Side-chain requirements of a nanobody against a bacterial isomerase

The target was a Pseudomonadota protein annotated as 1-(5-phosphoribosyl)-5-((5-phosphoribosylamino)methylideneamino)imidazole-4-carboxamide isomerase, possibly a single domain of it.

Target sequence: MKNTAPTKVHLHKKSKILNIAFAHKSYQLPAEFLRVHSPSAEAQGYDQVVLVTGKMDVGIKELELSGNYGIRITFDDGHDTGIFTWNYLADLGENQKALWDTYLKKLEEENQSRDPHTQPLFFTPQSP

Starting nanobody (VHH), 112 residues: EVQLVESGGGLVQAGGSLRLSCVASGITLSDSLMAWYRQPPGNERDWVATILGDLTSYADSVKGRFTVSRDNAKNTLYLQMNSLEPEDTATYYCWDALNKIWGQGTLVTVSS

The two are predicted to dock like this:
Amino acid sequence: MKNTAPTKVHLHKKSKILNIAFAHKSYQLPAEFLRVHSPSAEAQGYDQVVLVTGKMDVGIKELELSGNYGIRITFDDGHDTGIFTWNYLADLGENQKALWDTYLKKLEEENQSRDPHTQPLFFTPQSP
Amino acid sequence: EVQLVESGGGLVQAGGSLRLSCVASGITLSDSLMAWYRQPPGNERDWVATILGDLTSYADSVKGRFTVSRDNAKNTLYLQMNSLEPEDTATYYCWDALNKIWGQGTLVTVSS
């Protein structure tokens, strides 16, 4: 097994940061970042990743340990179906900047926003 | 030298309770991941319960009957076992993920 269990997991509710440490590396993972990369089957289509928007203010409500291999994260927007394995959390941490930049680029391409209170300038796509 | 030493095993009748202890020496226990496993006679070692900080998780077969806890001041991991069944008969081991060490085990025998 390449990734072992973390040595420390700290949830900072006020700053909305999950601090997770492994033997030789630690990561600070924002709640929004985790929320938009949730591995839940309901959040992802068969071959398609659903673009999650409007989550810049999301926080983490609670963590639940899942077996000895990961955590379920309950976000304060009600999303609670994502189980983040230790391997997936390490992967998110290692690729945090690249994944975040890709996410921001997708938002721009689809005229969407991180801001839950922003009214989009409407030009509605023709295909529902 | 880093060691984990389990104790508290023994013979108990079905429906009874036992509390297992796992005392660490050579290290100071922290909020890192620790777990209990058990090895039934003639079988492989099975996961029982995990603790990480304040988070806990349990195998389905023991949920509601077993409780894992940790007392860092006593450098000890505990497993409270209630409503014991003959199928719980096994050697119980504690595991420290940070140091990747096992204890020597403590035998629990549940008679009908």

Residues are numbered sequentially along each chain, not by an antibody scheme. Every structure and binding outcome described here was computed rather than measured.

The target site comprised an N-terminal stretch including Ala5, Thr7 and Val9, a strand bearing Leu65, the Gly67–Asn68 loop and the helical Trp86. In the starting model, the binder's CDR1 placed Ser32 against Thr7 and Leu33 against Ala5 and Trp86. Thr50, Leu52, Leu55 and Ser57 of CDR2 gathered around Leu65, framework Tyr37 and Trp47 met the loop, and Leu98 of CDR3 touched Thr7. Each design was made from, and compared with, the best sequence so far, called the template.

1. T56G was disfavored by the calculation. Thr56 in CDR2 had only grazed target Leu65, yet with glycine the binder could not be placed reliably. So marginal a contact does not explain the result, although glycine may have made the loop too flexible.

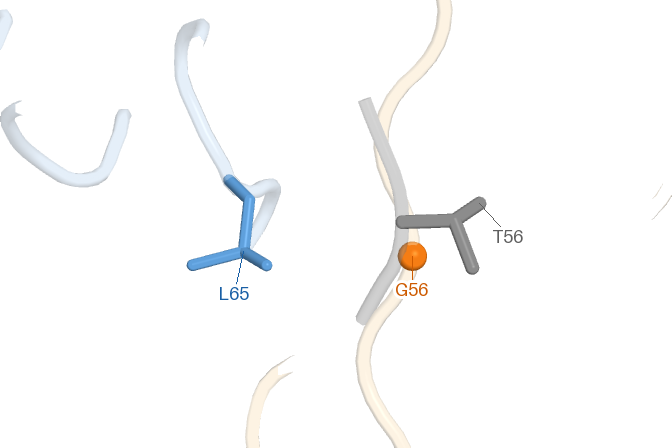
T56G beside target Leu65, with the old side chain gray, the new one orange and target residues blue. Only one of the repeated predictions is pictured each time, with dashes for its possible hydrogen bonds; the text follows the consensus of the predictions, so the two can differ.

2. G53S was expected to enhance affinity greatly, and this design became the template. Gly53 in CDR2 had made no consistent contact, whereas serine hydrogen-bonded to the backbone of target Val9. Binder Leu33 also gained a main-chain hydrogen bond with Pro6 and contact with Asn68. The small hydroxyl group plausibly helped secure the target's N-terminal strand.

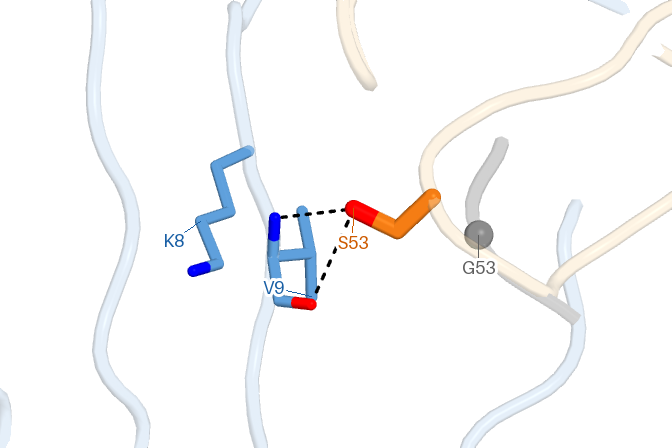
The G53S swap with target Lys8 and Val9.

3. T50L was predicted to be severely damaging. Thr50 in CDR2 had rested against target Leu65 and Asn68 while hydrogen-bonding to the Gly67 backbone. Leucine, which is larger and has no hydroxyl, gave no dependable binding mode, suggesting a cramped and partly polar spot.

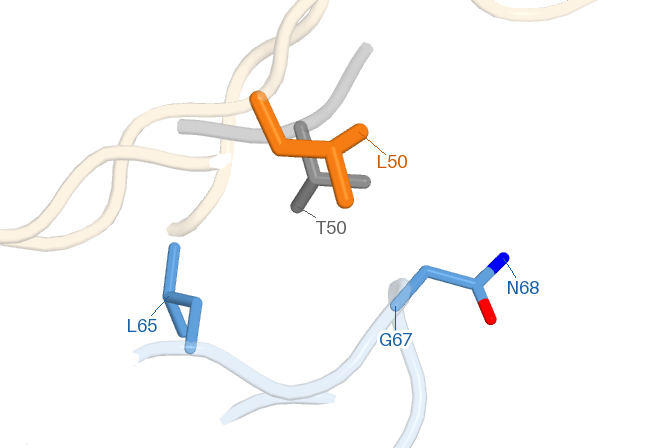
T50L near target Leu65, Gly67 and Asn68.

4. L33Y/S57L was computed to be highly unfavorable, and the binder's position became uncertain. Besides its main-chain bond to target Pro6, Leu33 had contacted Asn68 and Trp86, while Ser57 had bonded to the backbones of Leu65 and Gly67. Tyrosine's bulk or the loss of the serine hydroxyl could have been responsible.

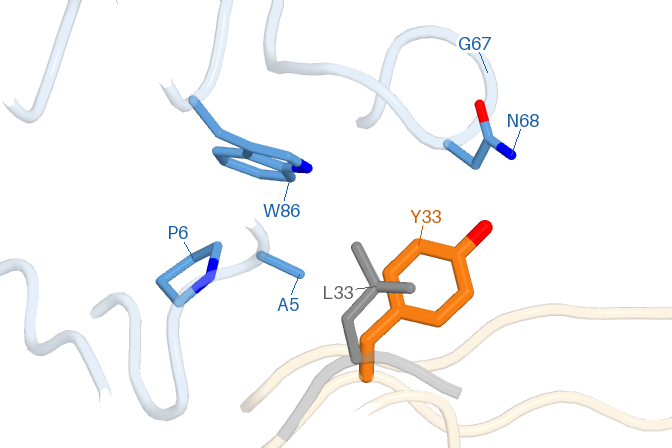
L33Y among target Ala5, Pro6, Gly67, Asn68 and Trp86.

5. T50S was favored by the calculation and joined G53S in the template. Serine kept the hydrogen bond to target Gly67 but gave up threonine's packing against Leu65 and Asn68. Meanwhile, binder Leu33, Leu52 and Leu55 gained contacts with target Pro6, Lys8 and Val9, respectively. Removing a methyl group may have let these leucines settle closer.

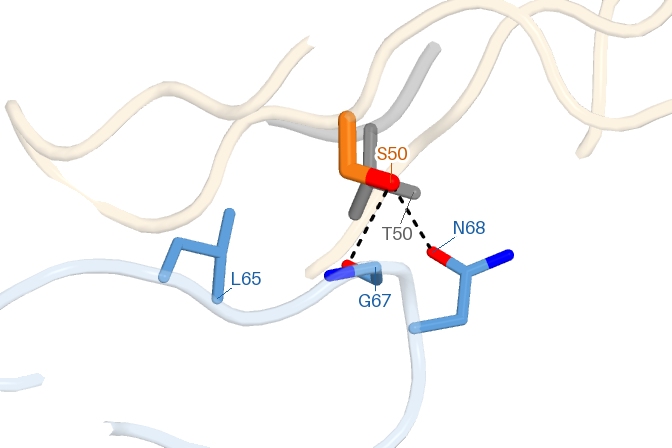
T50S alongside target Leu65, Gly67 and Asn68.

6. L55T was expected to reduce affinity sharply. Leu55 in CDR2 had covered a hydrophobic patch formed by target Val9, Leu63 and Leu65, and no convincing complex emerged with threonine. The shorter, more polar side chain was probably a poor match for that surface.

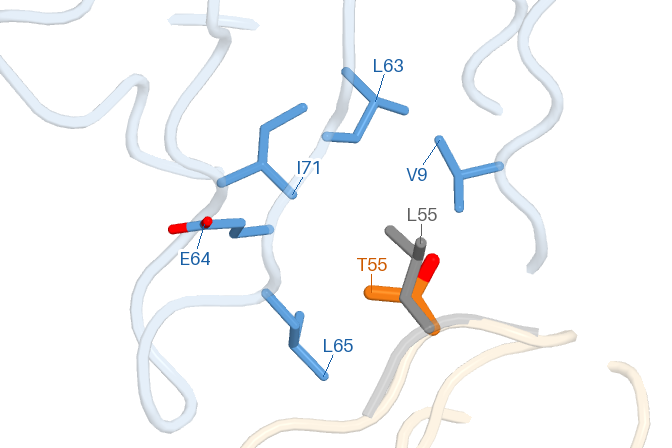
L55T, overlaid on the template's pose, with target Val9, Leu63, Glu64, Leu65 and Ile71.

7. S57V was computed to be unfavorable. Valine still lay against target Leu65 and touched Gly67, but serine's hydrogen bonds to both backbones disappeared. Nonpolar contact apparently could not replace a polar partner for this stretch of main chain.

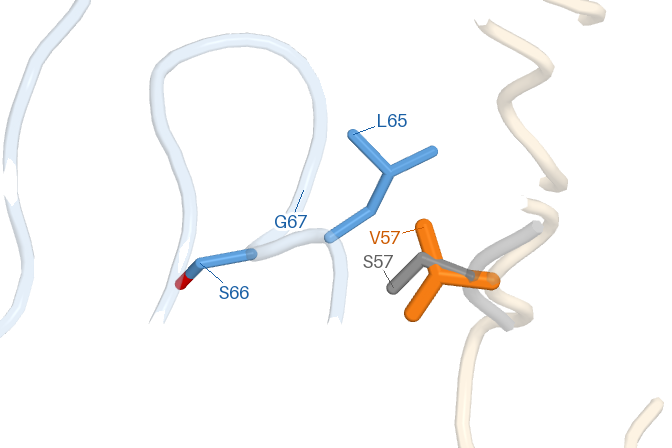
The S57V swap with target Leu65, Ser66 and Gly67.

8. D31Q/L98F was strongly disfavored by the calculation. Position 31 in CDR1 remained peripheral, while Phe98 kept leucine's contacts with target Thr7 and Ala23 and added Thr4. Binder Leu33 gained Ala5 but lost its main-chain bond to Pro6, and Ser32 lost both its bond and its packing with Thr7. The larger ring may have displaced the target's N-terminal stretch, though neither swap was tested alone.

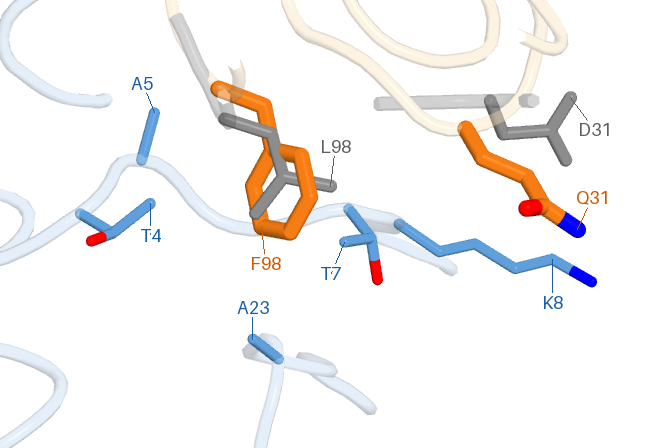
D31Q/L98F with target Thr4, Ala5, Thr7, Lys8 and Ala23.

9. L52K was predicted to be highly damaging. Leu52 in CDR2 had sat centrally among target Pro6, Lys8, Val9, Leu65 and Trp86, and the lysine design had no reliable bound arrangement. Burying a positive charge in these largely nonpolar surroundings was the likely cost.

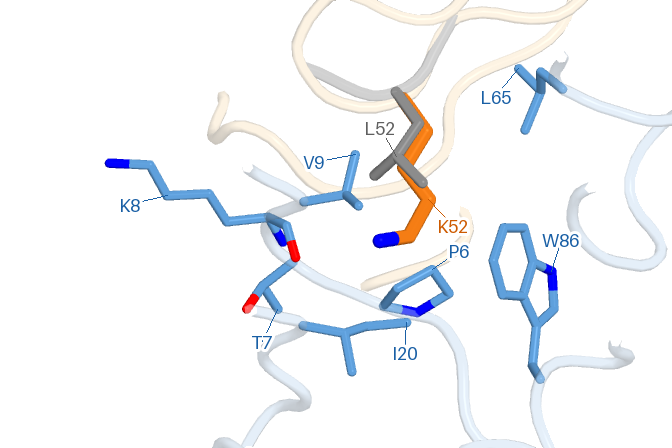
L52K, overlaid on the template's pose, with target residues including Pro6, Lys8, Val9, Leu65 and Trp86.

10. S50N was expected to reduce affinity substantially. Asparagine preserved the bond to target Gly67, but binder Leu33 lost its hold on Pro6 and Trp86 and met Ala5 instead. A new salt bridge from binder Asp31 to target Lys8 did not compensate. As with leucine at position 50, excess size seemed to be the problem.

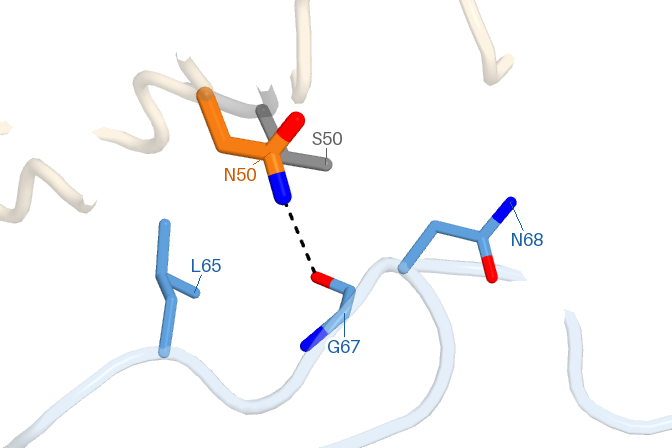
S50N beside target Leu65, Gly67 and Asn68.

11. S30F was predicted to be tolerated, with essentially no change, and was not carried forward. Ser30 in CDR1 had only brushed target Thr7, and phenylalanine found no lasting partner, consistent with a position at the rim of the interface.

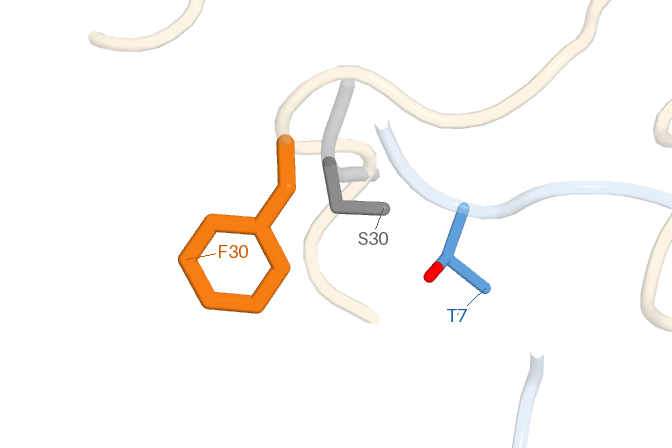
The S30F swap near target Thr7.

12. L33M was computed to be very unfavorable. Methionine retained contact with target Trp86 and reached Ala5, Leu65 and Asn68, but lost the packing and main-chain bond with Pro6. Binder Ser50 also lost its bond to Gly67, and Leu52 its contact with Lys8. Leucine's branched shape therefore appeared to matter beyond its hydrophobicity.

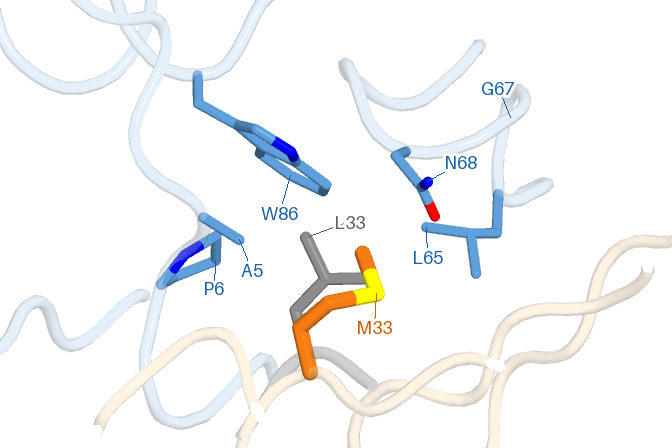
L33M among target Ala5, Pro6, Leu65, Gly67, Asn68 and Trp86.

13. L55V/L98I was heavily disfavored by the calculation. Val55 exchanged contact with target Val9 for Glu64, and Ile98 exchanged Ala23 for Ala5. The bonds from binder Leu33 to Pro6 and from Ser50 to Gly67 were also lost. Branching nearer the backbone may have shifted the fit, but the effects of the two swaps could not be separated.

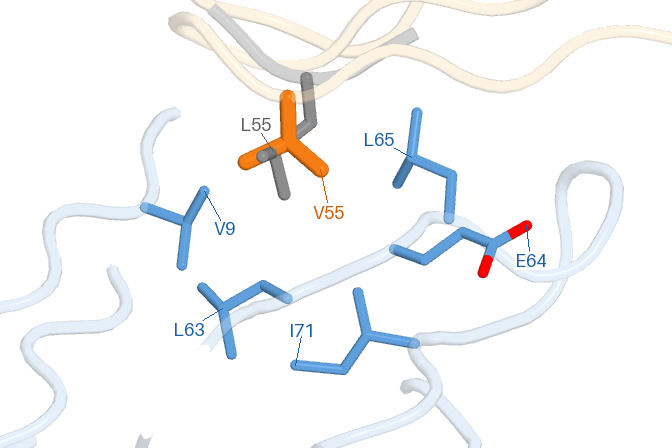
L55V with target Val9, Leu63, Glu64, Leu65 and Ile71.

14. S32G/S57D was predicted to be advantageous, and both swaps entered the template. Gly32 kept the main-chain bond to target Thr7 without serine's packing. Asp57 retained packing against Leu65 and the bond to Gly67, but not the bond to Leu65. These contacts do not account for the gain, and neither swap can be credited alone.

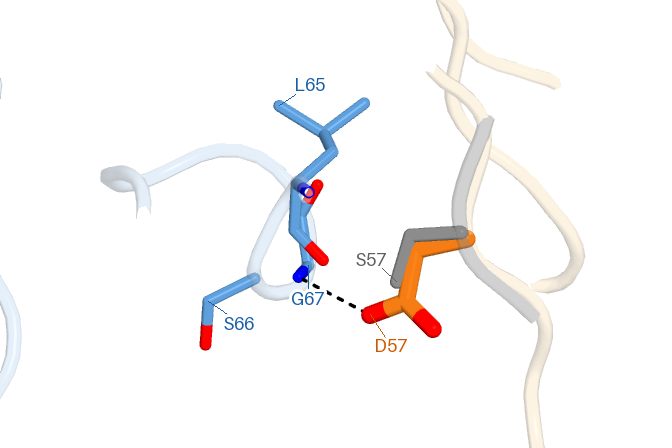
S57D alongside target Leu65, Ser66 and Gly67.

15. L33S was expected to reduce affinity greatly. The main-chain bond to target Pro6 survived, but packing against Pro6, Asn68 and Trp86 vanished, and a new contact between binder Ser50 and Asn68 did not offset this. The position apparently needed nonpolar bulk as well as its backbone interaction.

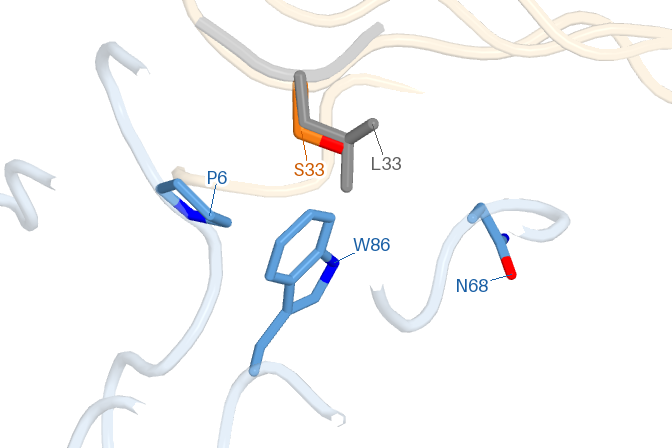
L33S near target Pro6, Asn68 and Trp86.

16. S53G, a return to the starting residue, was computed to be unfavorable. The hydrogen bond and packing with target Val9 disappeared, binder Asp31 and Leu52 lost touch with Lys8, and Leu55 parted from Val9. Together with design 2, this suggested that Ser53 helped hold its neighbors against the strand.

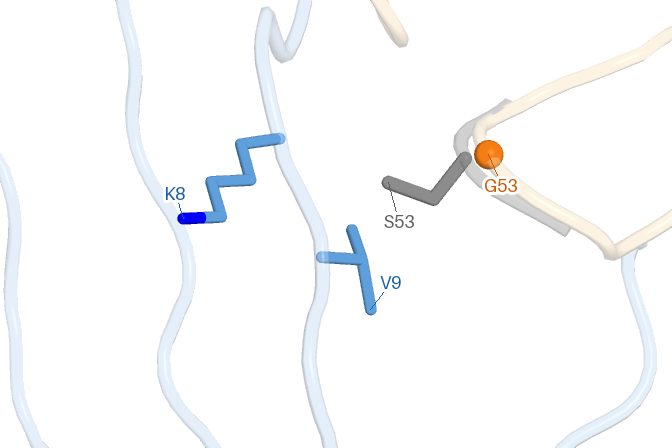
The S53G swap with target Lys8 and Val9.

The best overall was design 14, carrying S32G/T50S/G53S/S57D. It was predicted to bind far better than the starting nanobody, and its interface was modelled with confidence.

Final sequence: EVQLVESGGGLVQAGGSLRLSCVASGITLSDGLMAWYRQPPGNERDWVASILSDLTDYADSVKGRFTVSRDNAKNTLYLQMNSLEPEDTATYYCWDALNKIWGQGTLVTVSS

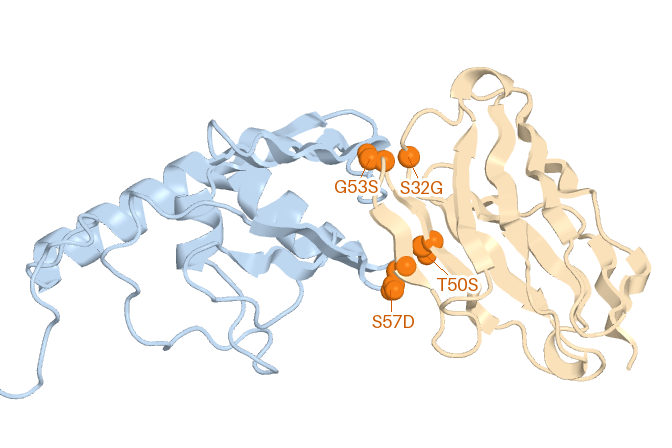
The final complex, with the target pale blue, the binder pale orange and side chains that differ from the start as orange spheres.

Overall, the predictions favored a binder that laid leucines at positions 33, 52 and 55 over the nonpolar surface of target Pro6, Val9, Leu63, Leu65 and Trp86. Around these, they favored hydrogen bonds to the target's backbone: from the main chain of binder positions 32 and 33 to Thr7 and Pro6, from Ser53 to Val9, and from Ser50 and a small polar residue at 57 to Gly67. Binder Leu98 lay against Thr7 and Ala23, though it was varied only in paired swaps. Tyr37, Trp47 and Trp95 met the target's Gly67–Asn68 loop and were never varied.

The calculations argued against enlarging binder position 50, placing lysine at 52, shortening Leu55, reshaping Leu33, making 57 nonpolar, or using glycine at 53 or 56. New contacts did not rescue designs that lost their main-chain bonding to the target's N-terminal stretch.